Engineer: What is the target?

Analyst: It is a cytidine deaminase from Bacteroidota, possibly just one domain of the enzyme. The binder is a 93-residue minibinder.

Engineer: The target sequence is: MITKDFHIQYVEYSWEEFAMLPEHQLYEVAHQAAVQAYAPYSGFHVGAAIQLDDGRVFWASNQENKAYPSGICAERAVIYYVQANYPGQTIQKLLLVANHESLQTDEPVYPCGACRQVLVEAEERQKSPIEIWMTGKNRVHQVQSCSDLLPLKFIL

The starting binder is: GPDERLKEILRTRSRFIANIKDSVREAGREQGQATAELRDIVSRLSAAIRRFNRAARAGESAARQEELFDQAHAIQPELLAHAMRHQIEFRLN

Modelled complex:
Amino acid sequence: MITKDFHIQYVEYSWEEFAMLPEHQLYEVAHQAAVQAYAPYSGFHVGAAIQLDDGRVFWASNQENKAYPSGICAERAVIYYVQANYPGQTIQKLLLVANHESLQTDEPVYPCGACRQVLVEAEERQKSPIEIWMTGKNRVHQVQSCSDLLPLKFIL
Amino acid sequence: GPDERLKEILRTRSRFIANIKDSVREAGREQGQATAELRDIVSRLSAAIRRFNRAARAGESAARQEELFDQAHAIQPELLAHAMRHQIEFRLN
Repeated sequence: MITKDFHIQYVEYSWEEFAMLPEHQLYEVAHQAAVQAYAPYSGFHVGAAIQLDDGRVFWASNQENKAYPSGICAERAVIYYVQANYPGQTIQKLLLVANHESLQTDEPVYPCGACRQVLVEAEERQKSPIEIWMTGKNRVHQVQSCSDLLPLKFIL
Repeated sequence: GPDERLKEILRTRSRFIANIKDSVREAGREQGQATAELRDIVSRLSAAIRRFNRAARAGESAARQEELFDQAHAIQPELLAHAMRHQIEFRLN
């Protein structure tokens, strides 16, 4: 029997530190995108913003459906848009914002398991890491590669 | 130091605002249209940026320069919302 370990690192920024980073501009895009979310069932208005290797920025929001499998998360919507329309470009950064009318969003929002798989495959397709920025009102968490969000990833 | 980090942050934010402003202006020019909303946003933002640049050139205090930058930055959400609503591409550099 052999025990094995993963070593996974993430960075935590206070909001004051994050507000001084260039990535705060990507947060502003994702924050505005969240306004367009359709979230009558969960109440979570999620925005995602992507920056490509040429600096161009794209965004989307979650669009829920009463038949939940027909809904789409913000990160999947923007990733699929970019992959369909700019297949020769690589995604450098993805940033998430979540707002809720009555619940606190003080801690960072993280991708769900299905969206972690979408991110990992996007990273594999482009053969370069995607930085993931997960924002909350009090602090921000960042990983250098979306593969760090899904250890023991699905491999064919 | 902190003073050098603040100057770098202000420069980066000014570049972002300028990039969005240029992208929105070019899109309006190419479509042969300019809206009263776009003109108002660009006018107010340009005036706020000029105030900041004058204070920076005059060597006014860091606190004053930050205050004027914050006034310009407060207009940024309107320009950003306009660009996003009209699907205008822009870059972060």

Where do they meet?

Analyst: The binder's first and third helices lie against a helical stretch of the target, around Met20 to Ala33. Its tail loop runs beside the target strand spanning Gly55 to Trp59. Every structure and every effect on binding here comes from computer prediction, not laboratory measurement.

Engineer: Binder Leu80, in the third helix, packs against target Glu28, Val29 and Gln32. Is the Leu80 to Glu mutant a poorer binder than the starting design?

Analyst: Yes, it is predicted to be poorer, with no reliable bound structure. A carboxylate probably suits neither the nonpolar Val29 nor the negative Glu28.

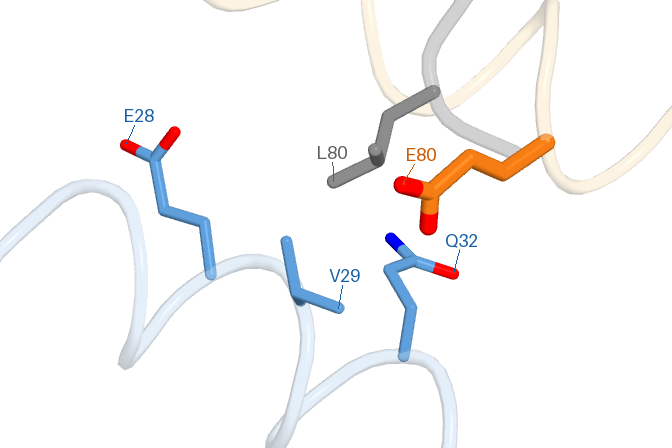
Leu80 to Glu, overlaid on the earlier pose near target Glu28, Val29 and Gln32, with the old side chain gray, the new one orange and target residues blue. Dashes in these pictures mark polar contacts in a single prediction; the text counts only contacts that most of the models share.

Engineer: Binder Arg91, in the tail, hydrogen-bonds to the backbone of target Asp54 and rests against Gly55 and the similarly charged Arg56. Is Arg91 to Pro likely to reinforce the interaction?

Analyst: No, it likely undermines it, and the placement becomes uncertain. Proline removes the charge clash, but it cannot donate hydrogen bonds and may distort the tail.

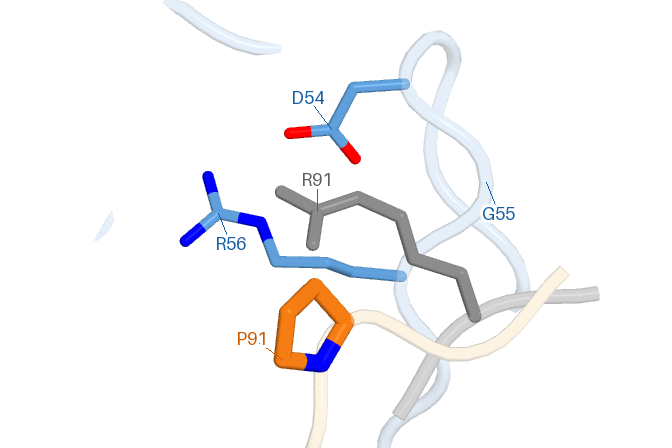
Arg91 to Pro, overlaid on the earlier pose beside target Asp54, Gly55 and Arg56.

Engineer: Next door, binder Leu92 touches target Gln25, Leu26, Gln51 and Val57, and its backbone hydrogen-bonds with Gln51 and Gly55. After Leu92 to Pro, does the binder attach better?

Analyst: No, it is expected to attach less well, and no clear binding position emerges. Proline probably costs both leucine's reach and the backbone's hydrogen-bonding geometry.

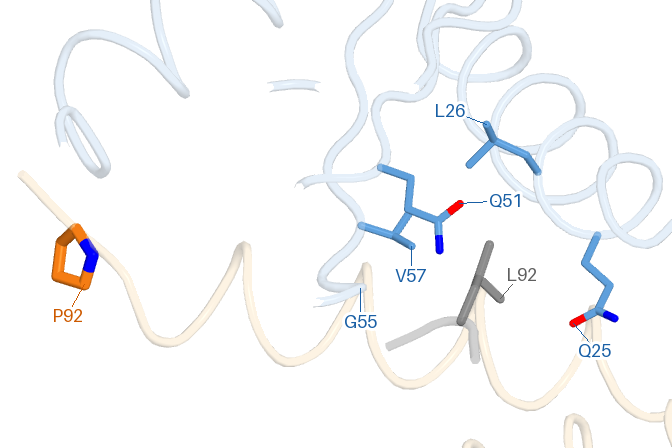
Leu92 to Pro, overlaid on the earlier pose among target Gln25, Leu26, Gln51, Gly55 and Val57.

Engineer: Take Leu80 to Ala with Arg91 to Phe, changing the binder's contacts around target Val29 and Asp54. Is that a poorer binder?

Analyst: Yes, poorer in the prediction, without a dependable complex. Alanine offers less packing surface and phenylalanine's ring has no hydrogen-bond donor, so either could be responsible.

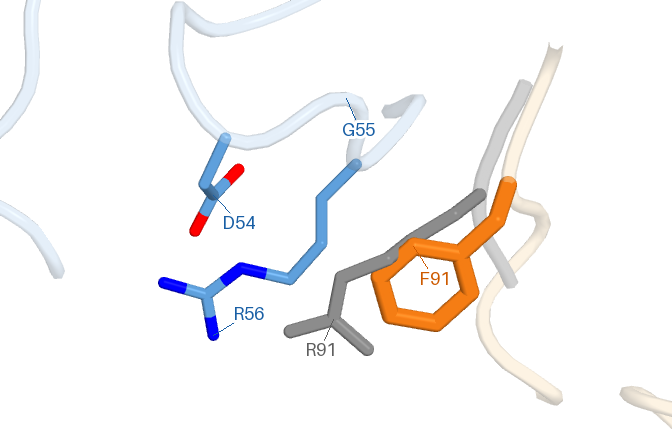
Arg91 to Phe beside target Asp54, Gly55 and Arg56.

Engineer: Binder Met84, in the third helix, nestles against target Val29, Gln32, Ala33 and Trp59. Would Met84 to Gly, plus Leu92 to Phe near target Val57, reinforce the interaction?

Analyst: No, the pair likely weakens it, leaving the docking unresolved. Glycine gives up a hydrophobic side chain and tends to loosen helices, while phenylalanine may be too bulky. Their effects cannot be separated.

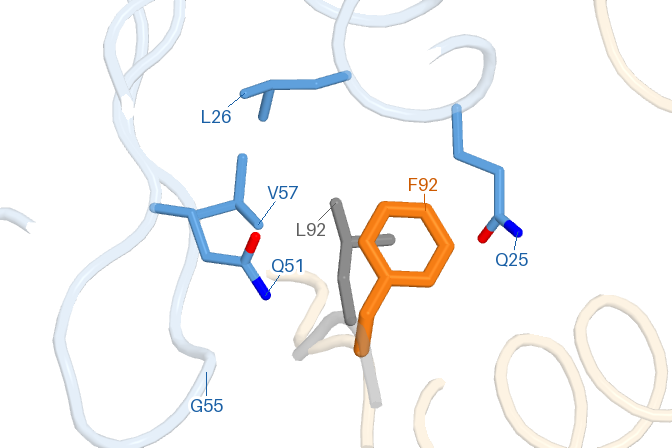
Leu92 to Phe, overlaid on the earlier pose among target Gln25, Leu26, Gln51, Gly55 and Val57.

Engineer: Binder Arg5, in the first helix, has no stable contact. Phe90, in the tail, touches target Val29, Val57 and Trp59 and pairs backbones with Val57. Does Arg5 to Lys with Phe90 to His attach better?

Analyst: No, it is predicted to attach less well, with no trustworthy placement. I suspect the polar histidine on that hydrophobic patch, though this mutant does not isolate it.

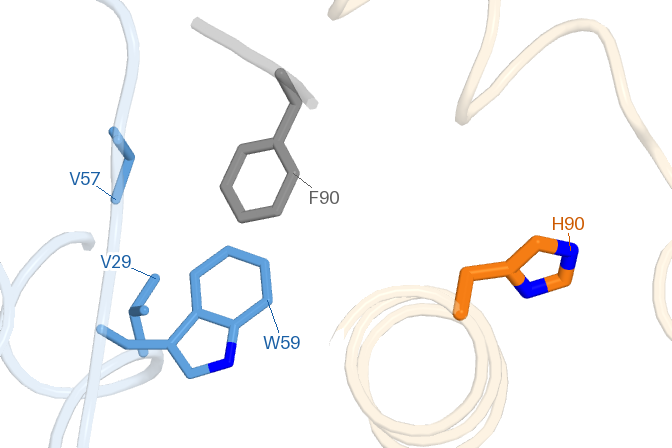
Phe90 to His, overlaid on the earlier pose near target Val29, Val57 and Trp59.

Engineer: Return to binder Leu92, against target Leu26 and Val57. Does Leu92 to Arg make a poorer binder?

Analyst: Yes, a poorer one is predicted, and its position is unclear. Unlike proline, arginine keeps an ordinary backbone, which suggests that leucine's compact, nonpolar side chain matters in itself.

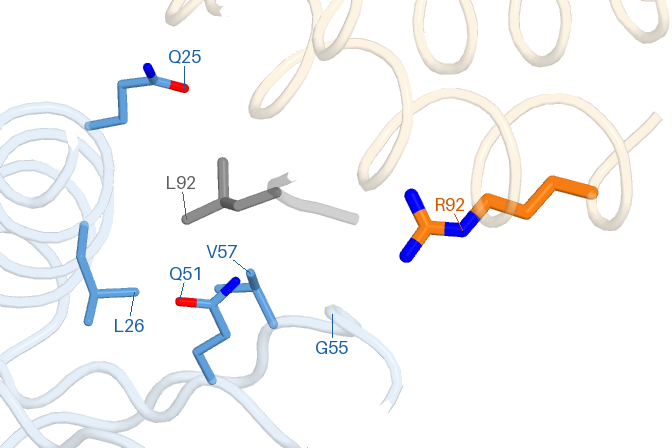
Leu92 to Arg, overlaid on the earlier pose among target Gln25, Leu26, Gln51, Gly55 and Val57.

Engineer: Is Leu80 to Val, at the binder's contact with target Glu28, Val29 and Gln32, likely to strengthen the interaction?

Analyst: No, it likely undermines it, and no convincing complex appears. Hydrophobicity alone seems insufficient: valine is shorter, and its branching next to the backbone suits helices less well.

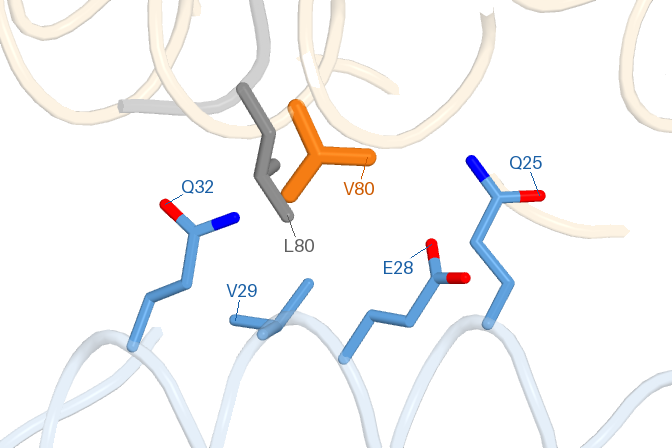
Leu80 to Val near target Gln25, Glu28, Val29 and Gln32.

Engineer: And Met84 to Glu, where the binder meets target Val29, Ala33 and Trp59? Does it attach better?

Analyst: No, the computed attachment is worse, with no settled binding position. Burying a charge against those nonpolar residues is probably costly.

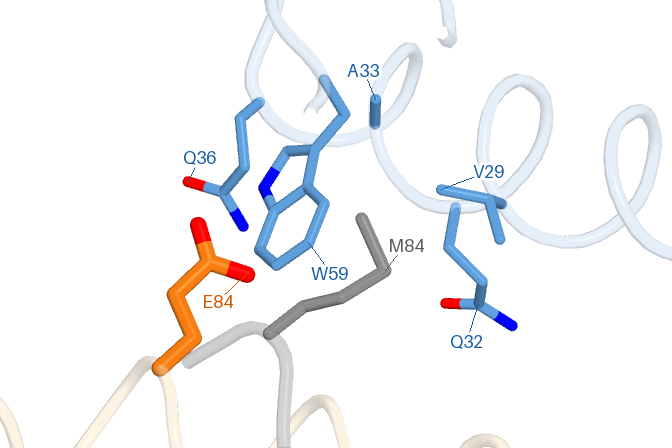
Met84 to Glu, overlaid on the earlier pose near target Val29, Gln32, Ala33 and Trp59.

Engineer: Binder Ile88, in the tail, only grazes target Trp59. Is the Ile88 to Phe mutant a poorer binder?

Analyst: Yes, it is predicted to be poorer and cannot be placed reliably. So slight a contact does not explain that; the ring might disturb the tail's shape.

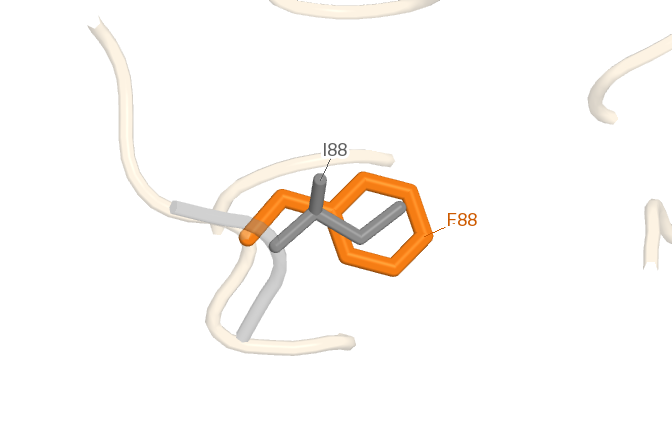
Ile88 to Phe, with no target residue close enough to be drawn.

Engineer: Binder Leu80 lies against the acidic target Glu28 as well as Val29. Would Leu80 to Arg reinforce the interaction?

Analyst: No, it likely undermines it, leaving the arrangement in doubt. With both charges and the smaller valine faring worse, this position seems to need leucine's size and nonpolar shape.

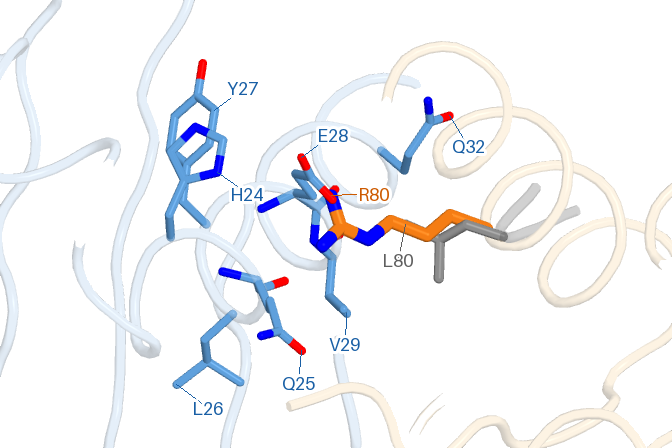
Leu80 to Arg, overlaid on the earlier pose near target Gln25, Glu28, Val29 and Gln32.

Engineer: Binder Lys21 and Ser23, in the first helix, make no lasting target contact. After Lys21 to Arg and Ser23 to Ala, does the binder attach better?

Analyst: Yes, it is predicted to attach better, and this replaces the starting design as the best design so far. Neither new residue holds a target contact, so the interface offers no explanation. Both substitutions tend to favor helices, but neither can be credited alone.

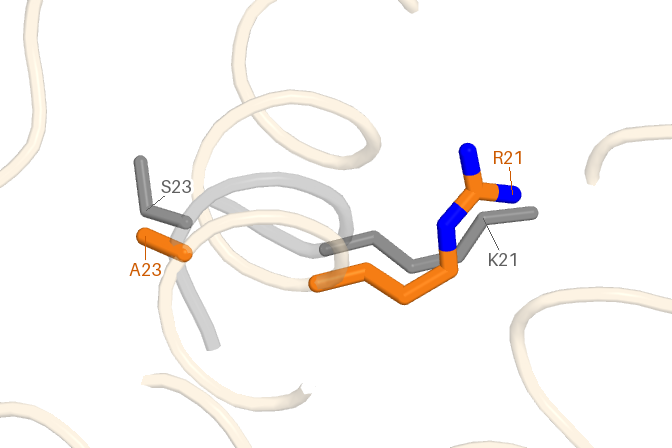
Lys21 to Arg and Ser23 to Ala, with no target residue close enough to be drawn.

Engineer: Binder Pro77, in the third helix, just brushes target Gln32. Is the Pro77 to Lys mutant a poorer binder than the best design so far?

Analyst: No, it is a better binder in the prediction, and the mutation is kept. Lys77 packs against target Glu28, and its backbone hydrogen-bonds to Gln32. Binder Glu8 gains contact with target Met20, and binder Arg13 with His24 and Gln25. Meanwhile binder Gln76 loses its hydrogen bond to Glu28, and Leu92 slips off Leu26 and Val57. Removing proline may relax the helix, and a positive charge plausibly suits Glu28.

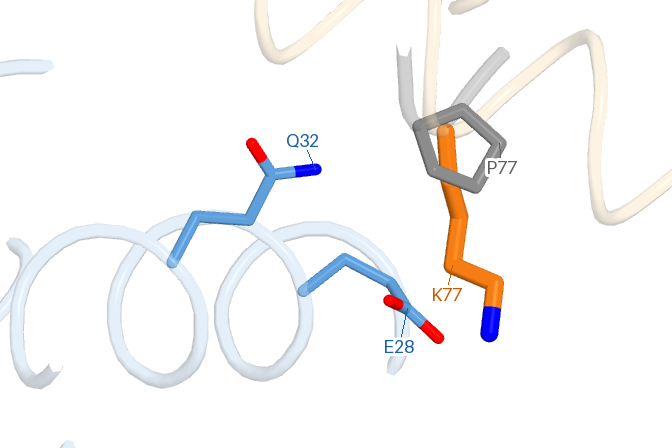
Pro77 to Lys beside target Glu28 and Gln32.

Engineer: Binder Glu89, in the tail, forms a salt bridge with target Arg56, touches Phe58 and hydrogen-bonds to Tyr86. Is Glu89 to Tyr likely to reinforce the interaction?

Analyst: No, it likely weakens it, so Glu89 stays. Tyrosine packs against target Phe58 and Trp59, binder Arg5 reaches Met20, and Leu92 regains Leu26 and Val57. But both polar links disappear, as does Lys77's hydrogen bond, and the extra packing apparently cannot compensate.

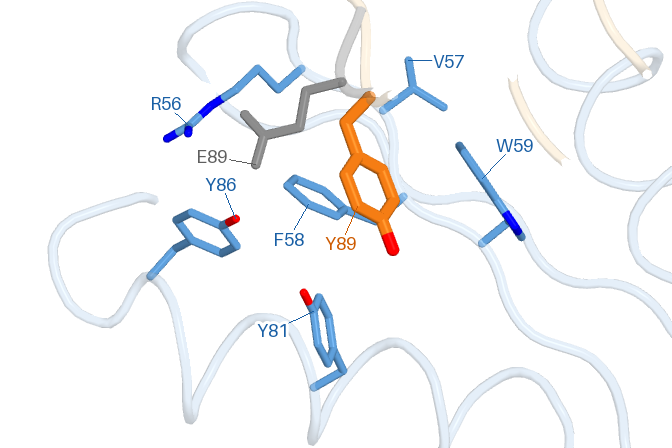
Glu89 to Tyr near target Arg56, Phe58, Trp59 and Tyr86.

Engineer: Binder Glu66, in the third helix, has no persistent target contact. After Glu66 to Leu, does the binder attach better?

Analyst: Yes, it is predicted to attach far better, making this the best design so far. Leu66 has no stable target contact either, but the first helix gains some: Ile9 with target Glu16, Thr12 with Met20, and Arg13 a salt bridge with Glu28. Arg13 leaves Gln25, Lys77 loses its hydrogen bond, and Glu89 loses its salt bridge, which therefore looks dispensable. The effect seems indirect, perhaps through how the binder's helices pack together.

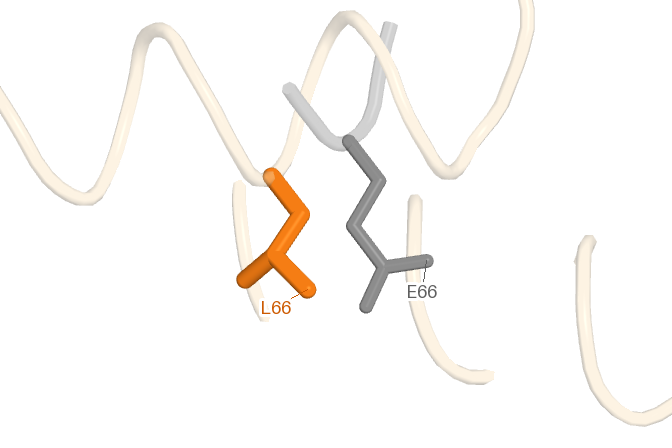
Glu66 to Leu, with no target residue close enough to be drawn.

Engineer: Binder Ala83, in the third helix, skims target Trp59. Leu92 now touches Gln25 and Val57, with both backbone hydrogen bonds intact. Is Ala83 to Glu with Leu92 to Val a poorer binder?

Analyst: Yes, it is predicted to be far poorer, with no credible bound structure. A charge near Trp59 or a shorter side chain at 92 could each be the cause.

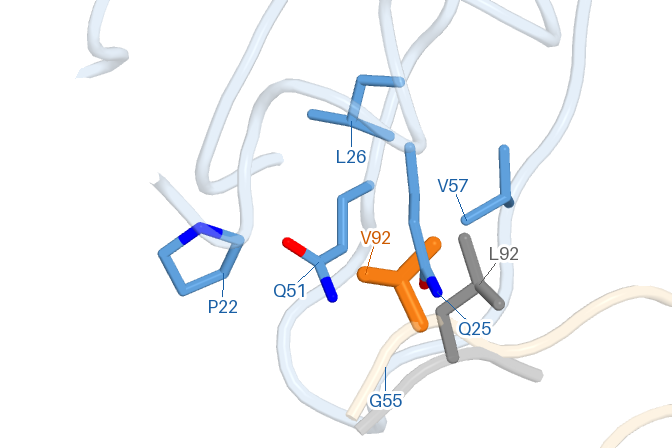
Leu92 to Val near target Gln25, Leu26, Gln51, Gly55 and Val57.

Engineer: Binder Arg21 still has no steady contact, and Lys77 now only grazes target Gln32. Would reverting both, Arg21 to Lys and Lys77 to Pro, reinforce the interaction?

Analyst: No, it likely undermines it severely. The two positions touch about as little as before. However, binder Arg13 loses target His24 and Glu28, and binder Asn19 loses a hydrogen bond to Gln25, although Glu89 regains its salt bridge and Leu92 touches Leu26. Proline may be shifting the helices, which fits the earlier gain from replacing it, but position 21 could contribute.

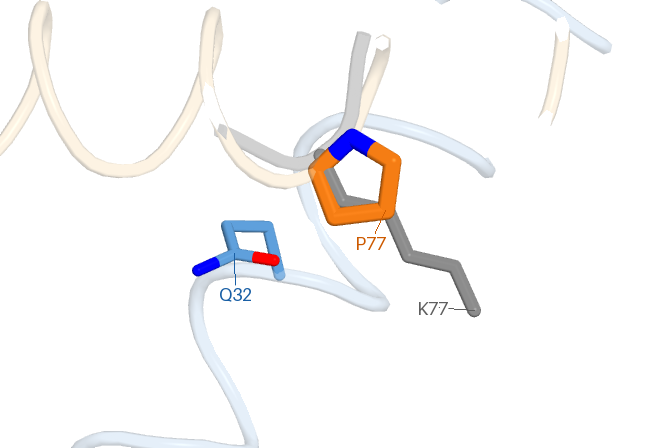
Lys77 to Pro beside target Gln32.

Engineer: In the best design so far, binder Arg5 forms a salt bridge with target Glu16. After Arg5 to Lys alone, does the binder attach better?

Analyst: No, it is expected to attach about as before, and Arg5 stays. Lysine holds no steady contact, so that bridge seems to add little. This also points toward Phe90 to His as the trouble in the earlier pair, though the surrounding design differs.

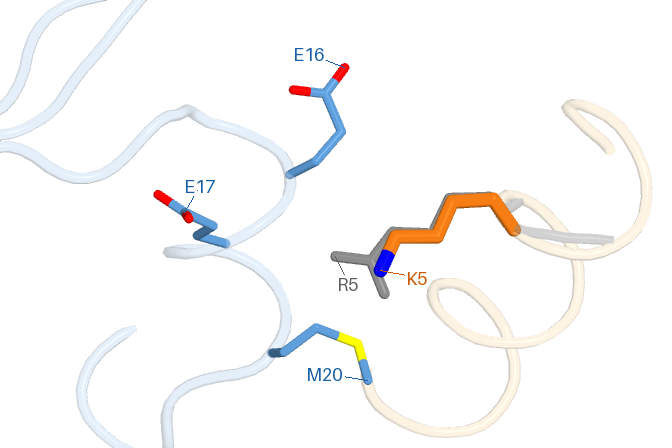
Arg5 to Lys near target Glu16, Glu17 and Met20.

Engineer: Which design is best overall?

Analyst: The one carrying Lys21 to Arg, Ser23 to Ala, Glu66 to Leu and Pro77 to Lys. It is predicted to bind far better than the start, with a confidently modelled interface. Its sequence is: GPDERLKEILRTRSRFIANIRDAVREAGREQGQATAELRDIVSRLSAAIRRFNRAARAGESAARQLELFDQAHAIQKELLAHAMRHQIEFRLN

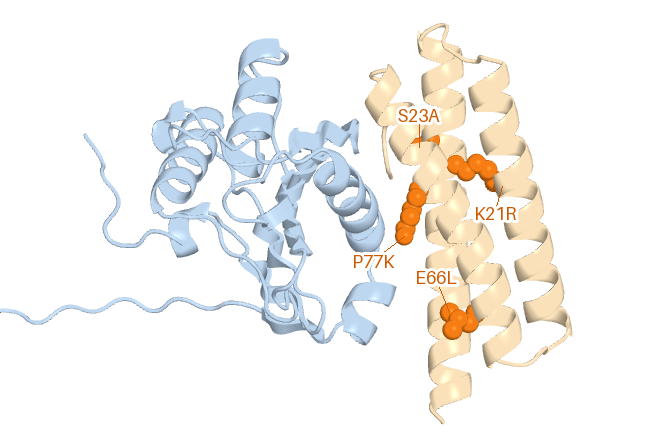
The whole final complex, with the target pale blue, the binder pale orange and the side chains that differ from the start as orange spheres.

Engineer: So what does this target want from a binder?

Analyst: The predictions favor hydrophobic side chains over target Val29, Ala33, Val57 and Trp59, supplied by binder Leu80, Met84, Phe90 and Leu92. They favor a tail whose backbone pairs with target Gly55 and Val57, with Glu89 hydrogen-bonding to Tyr86 and Arg91 to Asp54.

Along the target's helical stretch, the favored design sets binder Ile9, Thr12 and Phe16 against Met20. It surrounds Glu28 with positive or hydrogen-bonding partners in Arg13, His73 and Gln76, while Asn19 bonds to Gln25. Positions with little or no contact matter too: the predictions prefer leucine at 66, lysine at 77, and Arg21 with Ala23, perhaps for the shape they give the helices.

They disfavor charges at binder positions 80, 84 and 92, a smaller side chain at 80, proline at 77, 91 or 92, and the aromatic replacements tried at 88 and 89.